Mutating a minibinder against an Oxalobacteraceae antitoxin protein

The target was the antitoxin Xre/MbcA/ParS-like toxin-binding domain-containing protein from Oxalobacteraceae.

Target sequence: MKTRASMFSGNPMDVIRTMRSGVTALIVPAMAARLNITQDLLFEALRLPKSTIKARISGSKPLSSTEQDRFYRAEKSIAKAVAVFENEESGCRWMTSEISALGNVTPLSLLDTEAGYELVLDTLGRIEYGVYA

Starting binder sequence: MSEKEIKEAIEEIRKMVEKFEKMRKEGAPKKDILALKEEIDVKIIAMMAKVVDDDEKLKELLEYNKKIL

Folding the sequences together gives this model.
């Protein structure tokens, strides 16, 4: 089934607005589904205002730099976790589990800051490289 | 690391978690509880590296992690 391009019909300005809104609109539901959480929980974990994000998407407005950074960090963290655990479900489960070594929070909830993101990546690196003998 | 050694290490983690839960329930000194928690954290993360391709053992380790939250 060829569905990836189905949202790109219409006049050029509508296509551009759809691509900008559609990229965010595709990423949000896809990321929530991949993590097996609700979109509301995703917004809450990333500390993003749900109504503001939805309004930006509806009005074909770009996300703020802060909003883009948080989604980008989530994408990269999920990809790294899946790679480290060599299993989609395991990587995603780790991202949404409260982790004692991280101070009893989910890795997903740390991605609202650069320091939290670095801590998530450092922890995955420690898992990947087997800091232990 | 052999399958037997992995199984023994995970069993050691299980016993440490039982001790942690007992200490917390009985009101042992907070310093001692936190020291044990840190030791368990390190062992859990180390064992995750050894069992990355074993979803059942990884699930077990995440259950132990949950118990020491």
């Amino acid at each position: 089934m060829k569905t990836r391009a189905s949202m790109f019909s219409g006049n050029p300005m509508d296509v551009i607005r759809t691509m900008r809104s559609g990229v965010t609109a595709l990423i949000v539901p896809a990321m929530a589904a991949r993590l097996n959480i609700t979109q509301d929980l995703l917004f809450e974990a990333l500390r993003l205002p749900k109504s503001t994000i939805k309004a930006r998407i509806s009005g074909s407005k770009p996300l703020s730099s802060t909003e883009q950074d948080r989604f980008y960090r989530a994408e990269k963290s999920i990809a790294k976790a899946v790679a480290v655990f060599e299993n989609e479900e395991s990587g995603c489960r780790w991202m949404t589990s409260e982790i004692s070594a991280l101070g009893n929070v989910t890795p997903l909830s740390l991605l609202d800051t650069e320091a939290g993101y670095e801590l998530v990546l450092d922890t995955l690196g420690r898992i990947e490289y087997g800091v232990y003998a | 690391m052999s399958e037997k050694e992995i199984k023994e290490a995970i069993e050691e983690i299980r016993k440490m978690v039982e001790k942690f839960e007992k200490m917390r329930k009985e009101g042992a000194p907070k310093k001692d509880i936190l020291a044990l928690k840190e030791e368990i954290d390190v062992k859990i993360i180390a064992m995750m590296a050894k069992v990355v391709d074993d979803d059942e053992k990884l699930k077990e380790l995440l259950e132990y992690n949950k118990k020491i939250l």

Every structure and binding outcome here came from prediction, not measurement.

The first mutant was L58->D + N65->L, and the computed verdict against the starting design, the initial baseline, was detrimental. Both mutations lay in the binder's third helix, one putting a charge in place of a leucine and the other replacing a polar amide with a hydrocarbon. Neither design could be placed reliably on the target, so there were no contacts to explain the result.

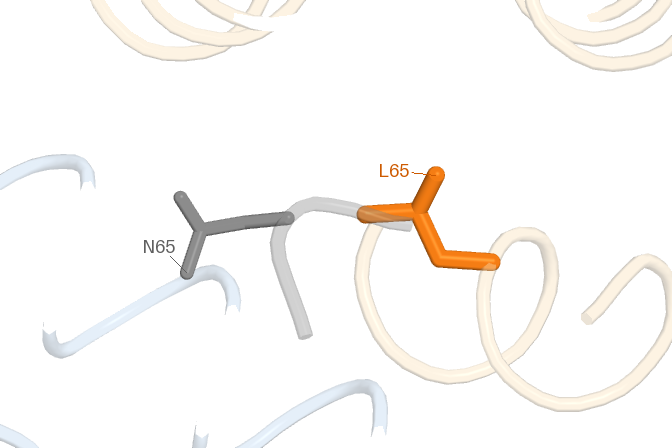
Binder mutation N65->L, with the old binder laid onto the new pose, the old side chain gray and the new one orange; target residues, blue in close-ups, are too distant to appear. These views use one predicted model apiece and draw its polar contacts as dashes; only those that persist from model to model count as bonds in the text.

For L69->Y, at the binder's C-terminus, the predicted consequence was worse binding. Tyrosine brought a ring and a hydroxyl to the end of the chain, but the binding mode remained too uncertain to say what they met.

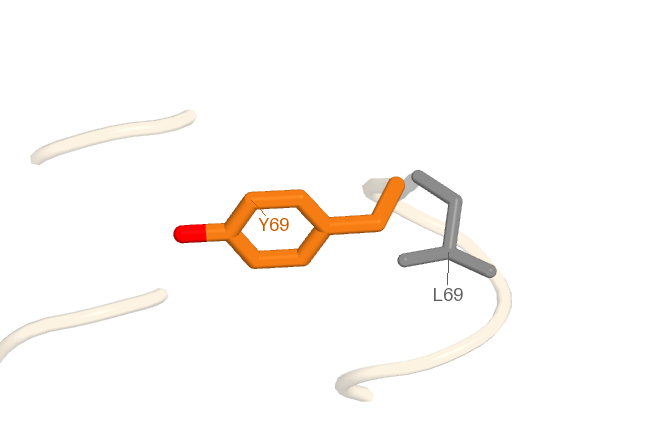
Binder mutation L69->Y, with the old binder laid onto the new pose and no target residue near enough to draw.

With V52->Q + L69->R, predicted binding went down. Two hydrophobic loop residues, one just after the second helix and one at the terminus, became polar or charged. The lost nonpolar surface may have mattered, but without a trustworthy complex neither mutation could be singled out.

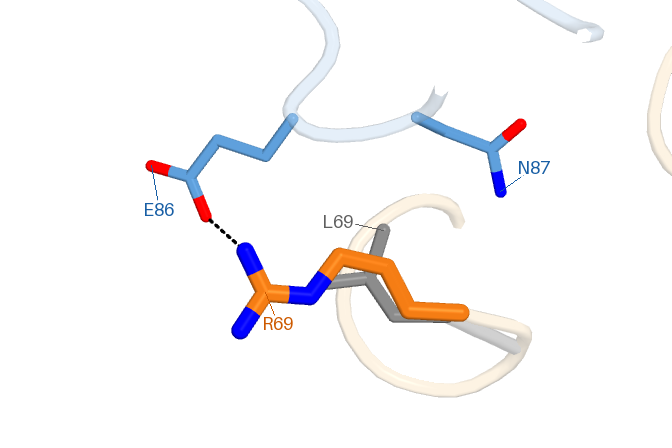
Binder mutation L69->R near target E86 and N87, with the old binder laid onto the new pose.

In the calculations, L69->F was predicted to weaken binding, again with no settled placement. Phenylalanine is tyrosine without the hydroxyl, so that group alone was unlikely to explain the earlier loss at this position.

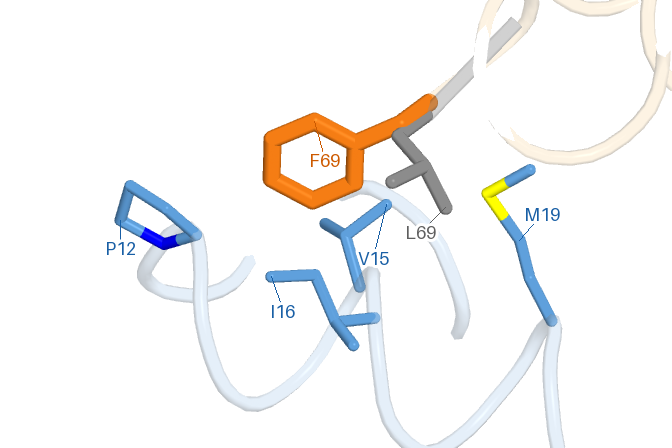
Binder mutation L69->F near target P12, V15, I16 and M19, with the old binder laid onto the new pose.

D41->L + A46->I was likely a setback, according to the model. The pair made the second helix greasier, removing a carboxylate and enlarging a small side chain. The extra hydrophobic surface did not give the binder a definite site.

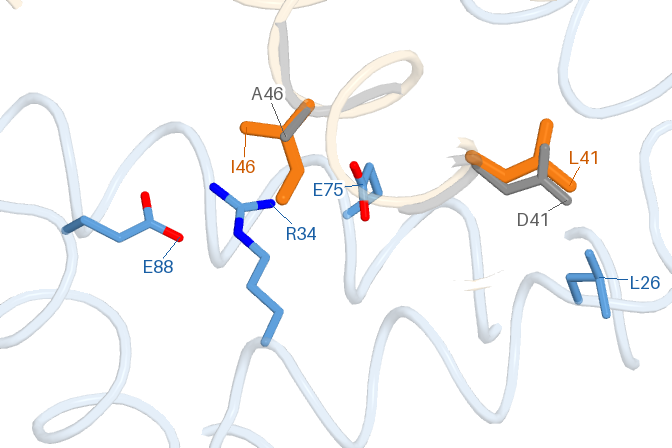
Binder mutations D41->L + A46->I with target L26, R34, E75 and E88, the old binder laid onto the new pose.

M48->S made modelled binding weaker. Serine offers little nonpolar surface and is a poorer helix former than methionine. Either could have counted against it in the second helix, though the complex was too ill-defined to tell.

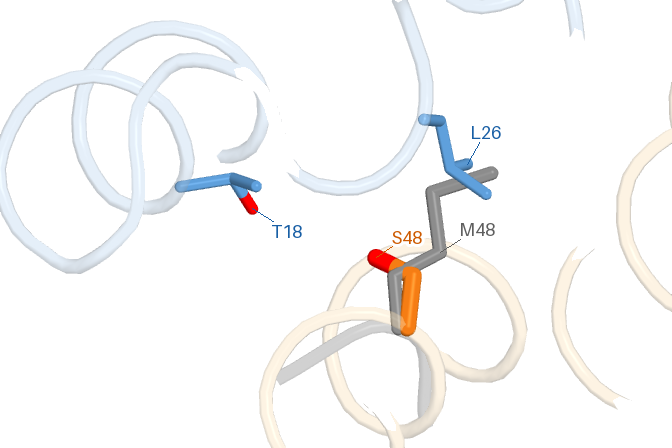
Binder mutation M48->S near target T18 and L26, with the old binder laid onto the new pose.

The computed verdict on N65->Y was unfavorable. A large aromatic replaced a small amide in the third helix, and there was still no dependable interface to interpret. The starting design remained the baseline.

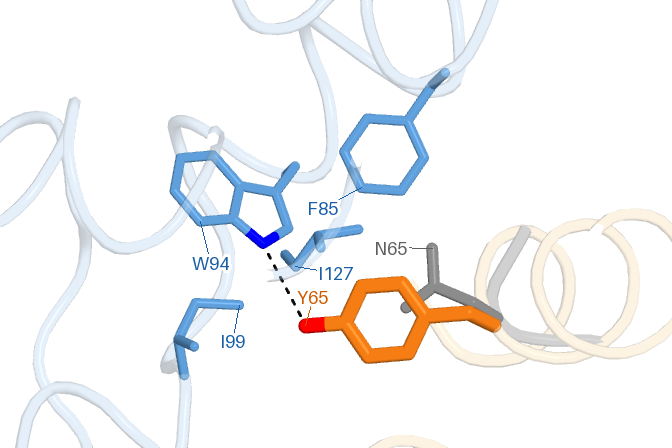
Binder mutation N65->Y among target F85, W94, I99 and I127, with the old binder laid onto the new pose.

For K50->V, in the second helix, the predicted consequence was a large improvement, and this mutant became the baseline. The binder now took up a well-defined position, yet V50 itself made no persistent contact with the target. The effect was presumably indirect: removing a long, charged side chain may have eased the approach of this helix or altered the binder's own packing.

In this complex, binder M48 and A49 lay against target I127, L58 against target F85, and L62 against target R93. Binder D55 formed a hydrogen bond to target S90 and a salt bridge with target R93. Farther along, binder N65, I68 and L69 engaged a target loop that included E98, S100 and N104.

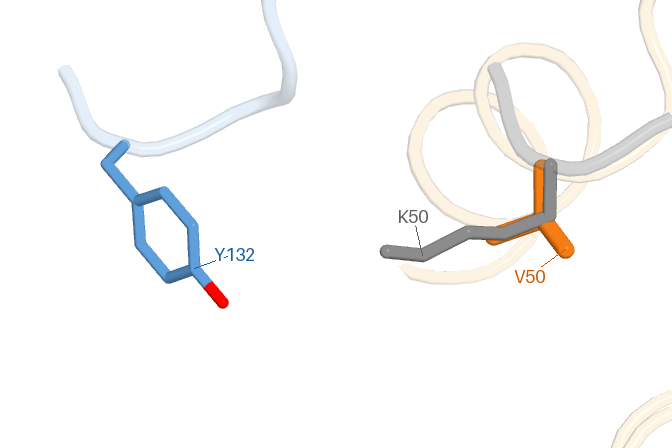
Binder mutation K50->V with target Y132.

With L58->W added to that baseline, predicted binding fell sharply. The leucine had rested on target F85, whereas the tryptophan mutant had no clear binding mode. An indole is ordinarily a good partner for a phenyl ring, so the likelier trouble was fitting its bulk among the surrounding side chains.

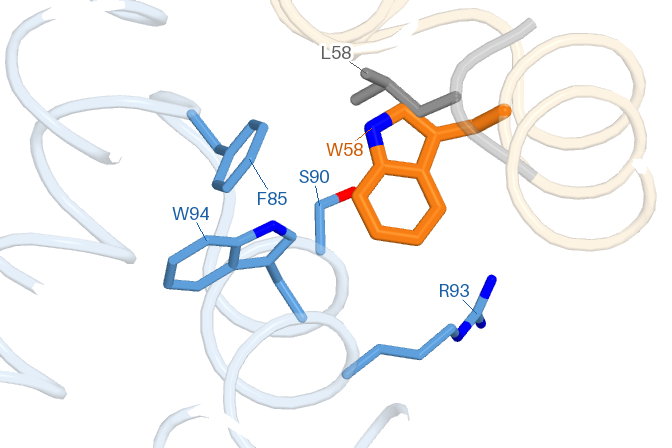
Binder mutation L58->W with target F85, S90, R93 and W94.

I68->H + L69->D was predicted to weaken binding greatly. Binder I68 had leaned on target S100, and L69 had covered target E98, S100 and N104. With both replaced, the placement became uncertain. Lost hydrophobic packing was a plausible cause, as was a new carboxylate near target E98, but the two mutations were not separated.

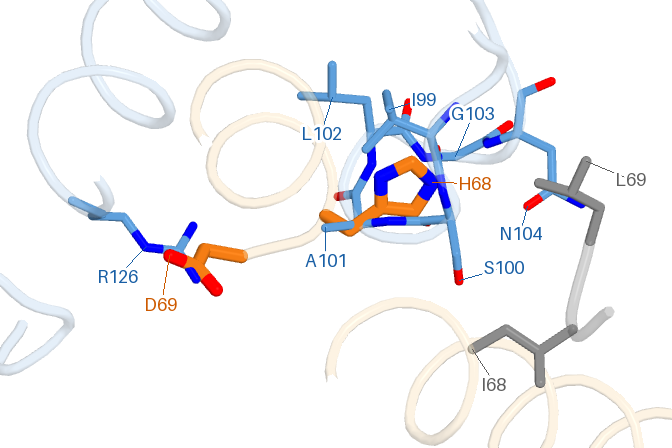
Binder mutations I68->H + L69->D laid onto the baseline pose, with target I99 through N104 and R126.

By prediction, A49->T + L58->K was a major setback. In the baseline, binder A49 touched target I127 and L58 touched target F85. The mutant sat differently: T49 hydrogen-bonded to target W94 and contacted target I99 and A101, while K58 bonded to the target backbone at R126, I127 and Y129 and lay against I127 and V131. The polar groups thus found partners, but in an arrangement that apparently did not make up for the original nonpolar contacts.

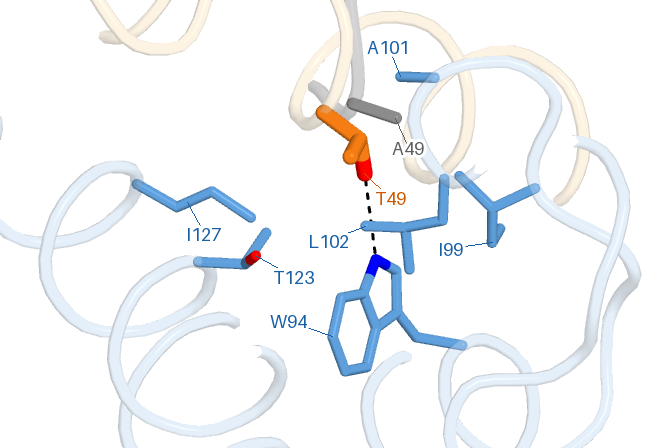
Binder mutation A49->T with target W94, I99, A101, L102, T123 and I127, the old binder laid onto the new pose.

L62->M made computed binding much weaker. The leucine, in the third helix, had packed against target R93. Methionine reached target W94 instead, and binder L69 picked up a contact with target I99. These changes did not readily explain so large a loss, although a flexible methionine may have been a poor substitute for the branched shape of leucine.

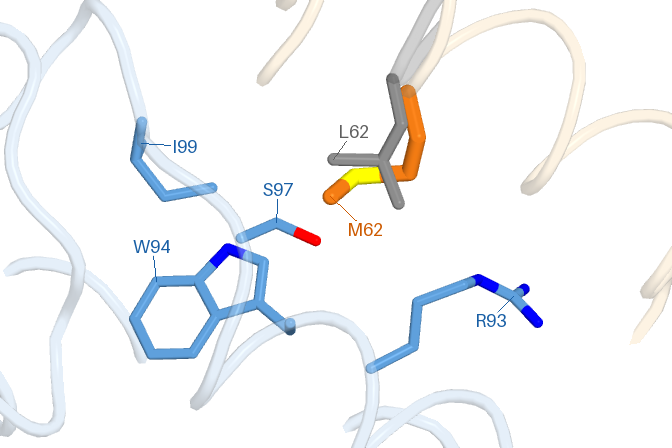
Binder mutation L62->M with target R93, W94, S97 and I99.

The N65->D + I68->S mutant was computed to be strongly detrimental. Binder N65 had hydrogen-bonded to the backbone of target E98 and S100 while touching target I99, and I68 had rested on target S100. The mutant lost its defined position. Aspartate cannot donate a side-chain hydrogen bond as asparagine does, and serine lacks the bulk of isoleucine, so either could have loosened the hold on this loop.

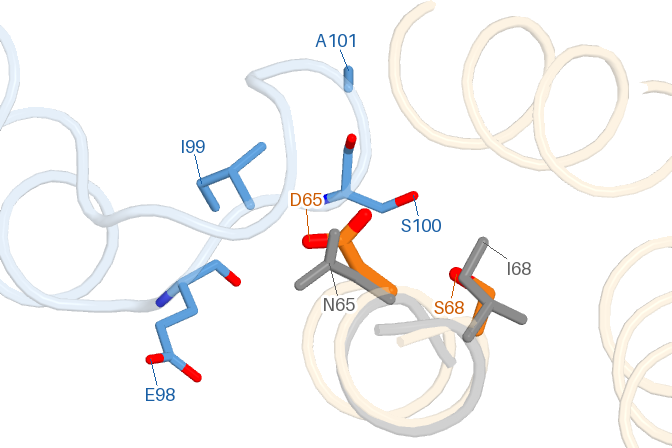
Binder mutations N65->D + I68->S laid onto the baseline pose, with target E98, I99, S100 and A101.

For I68->F alone, the modelled consequence was far worse binding. The isoleucine's contact with target S100 gave way to a complex that could not be placed with confidence. Since phenylalanine is also hydrophobic, the end of the third helix seemed sensitive to size and shape.

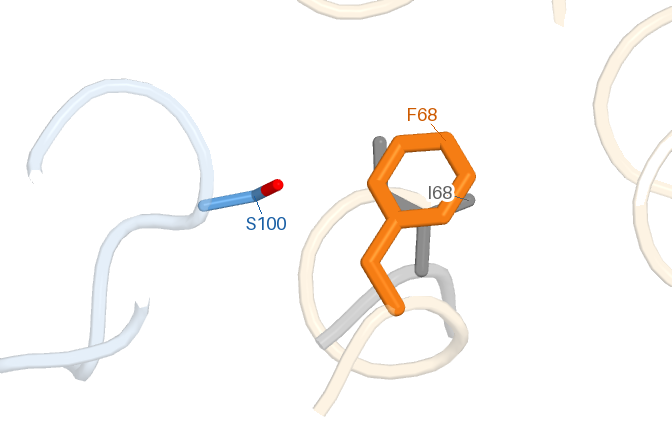
Binder mutation I68->F beside target S100.

With V52->A + L58->W, predicted binding went up, and both mutations joined K50->V in the baseline. Binder V52 had only grazed target V84, F85 and I127, whereas the smaller alanine settled against F85. Binder W58 kept the leucine's contact with target F85 and extended it to target S90 and W94. Elsewhere, binder I45 gained a contact with target I127 as M48 lost its own, and binder D55 gave up its bonds to target S90 and R93.

This mutant differed from the much poorer L58->W single mutant only at position 52. Trimming the valine probably made room for the indole to lie against the target's two aromatic rings. V52->A was never tried alone, so its value without the tryptophan remained unknown.

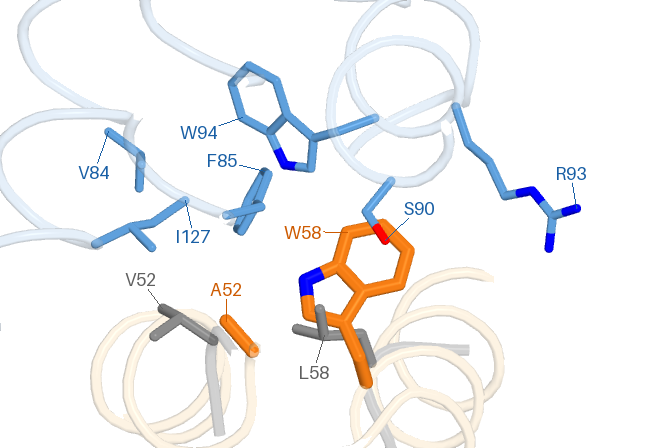
Binder mutations V52->A + L58->W with target V84, F85, S90, R93, W94 and I127.

I45->F was likely a severe setback, going by the prediction. From the second helix, the isoleucine had packed against target R126 and I127, and with phenylalanine no reliable arrangement emerged. The longer, rigid ring may have overfilled a space that isoleucine already fitted.

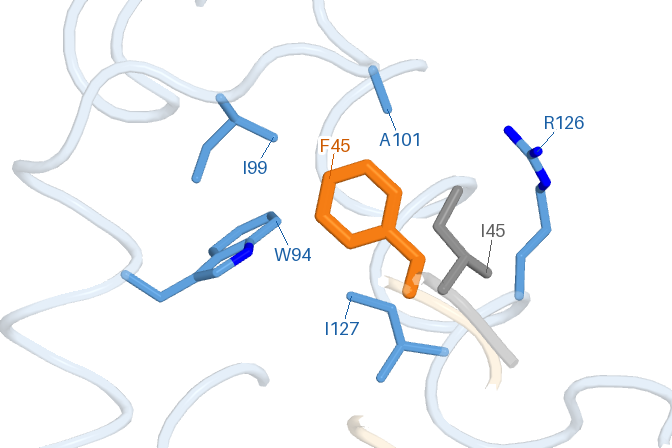
Binder mutation I45->F laid onto the baseline pose, with target W94, I99, A101, R126 and I127.

K37->L made predicted binding far weaker. This lysine, also in the second helix, had hydrogen-bonded to target S100 and N104. A leucine side chain can make neither bond, and the binder's position became uncertain, suggesting that these polar contacts helped anchor it to the target loop.

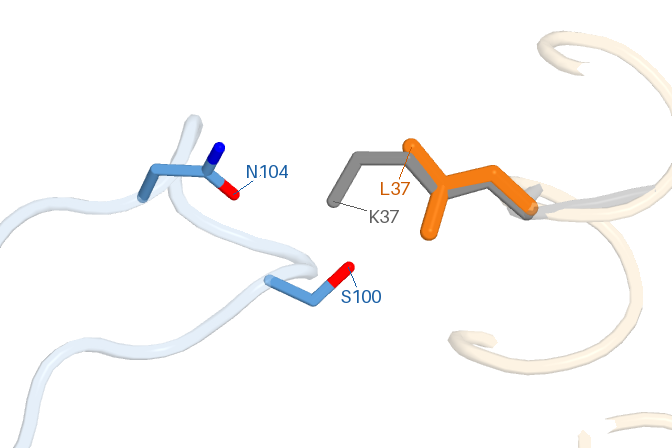
Binder mutation K37->L laid onto the baseline pose, with target S100 and N104.

The computed verdict on A9->K + K37->L was strongly detrimental. Binder A9, in the first helix, had made no lasting target contact, while the K37 bonds to target S100 and N104 were again removed and the placement again became doubtful. K37->L had caused a large loss by itself, and a new lysine at position 9 did not rescue it.

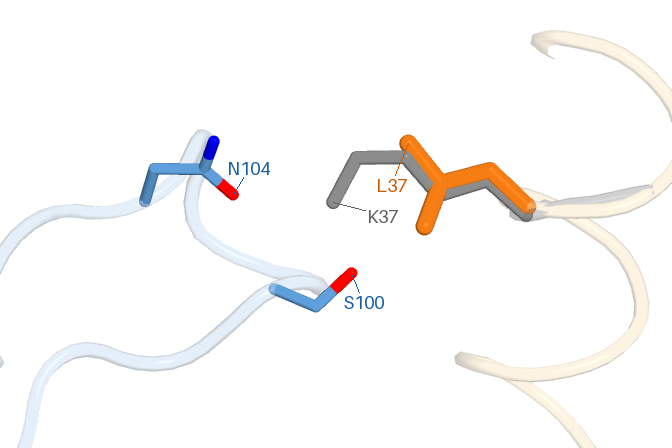
Binder mutation K37->L in the double mutant, laid onto the baseline pose with target S100 and N104.

The best design overall was K50->V + V52->A + L58->W, which had a confidently modelled interface and was predicted to bind far better than the start.

Final binder sequence: MSEKEIKEAIEEIRKMVEKFEKMRKEGAPKKDILALKEEIDVKIIAMMAVVADDDEKWKELLEYNKKIL

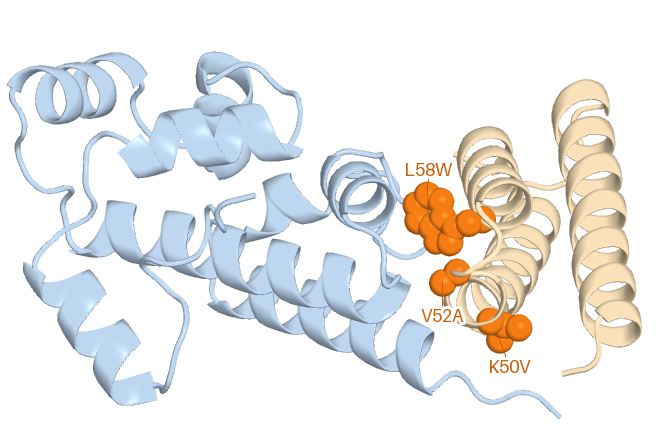
The whole final complex, with the target pale blue, the binder pale orange, and the side chains from K50->V, V52->A and L58->W as orange spheres.

Taken together, the predictions favored a binder that used its second and third helices to cover the target's hydrophobic F85, W94 and I127 with closely fitted nonpolar side chains. Binder W58 and A52 met target F85, W58 and M48 met target W94, I45 and A49 met target I127, and L62 lay along target R93. Tryptophan at 58 was favored only alongside alanine at 52, and valine was preferred to lysine at 50 despite making no steady contact.

At the target loop from E98 to N104, the predictions favored hydrogen bonds flanked by aliphatic packing. On the binder, that meant lysine at 37 for target S100 and N104, aspartate at 41 for target S100, asparagine at 65 for the loop's backbone, and isoleucine and leucine at 68 and 69. The changes to avoid were phenylalanine at 45 or 68, methionine at 62, leucine at 37, and the paired mutations that put polar or charged groups in place of nonpolar contacts at 49, 58, 68 and 69.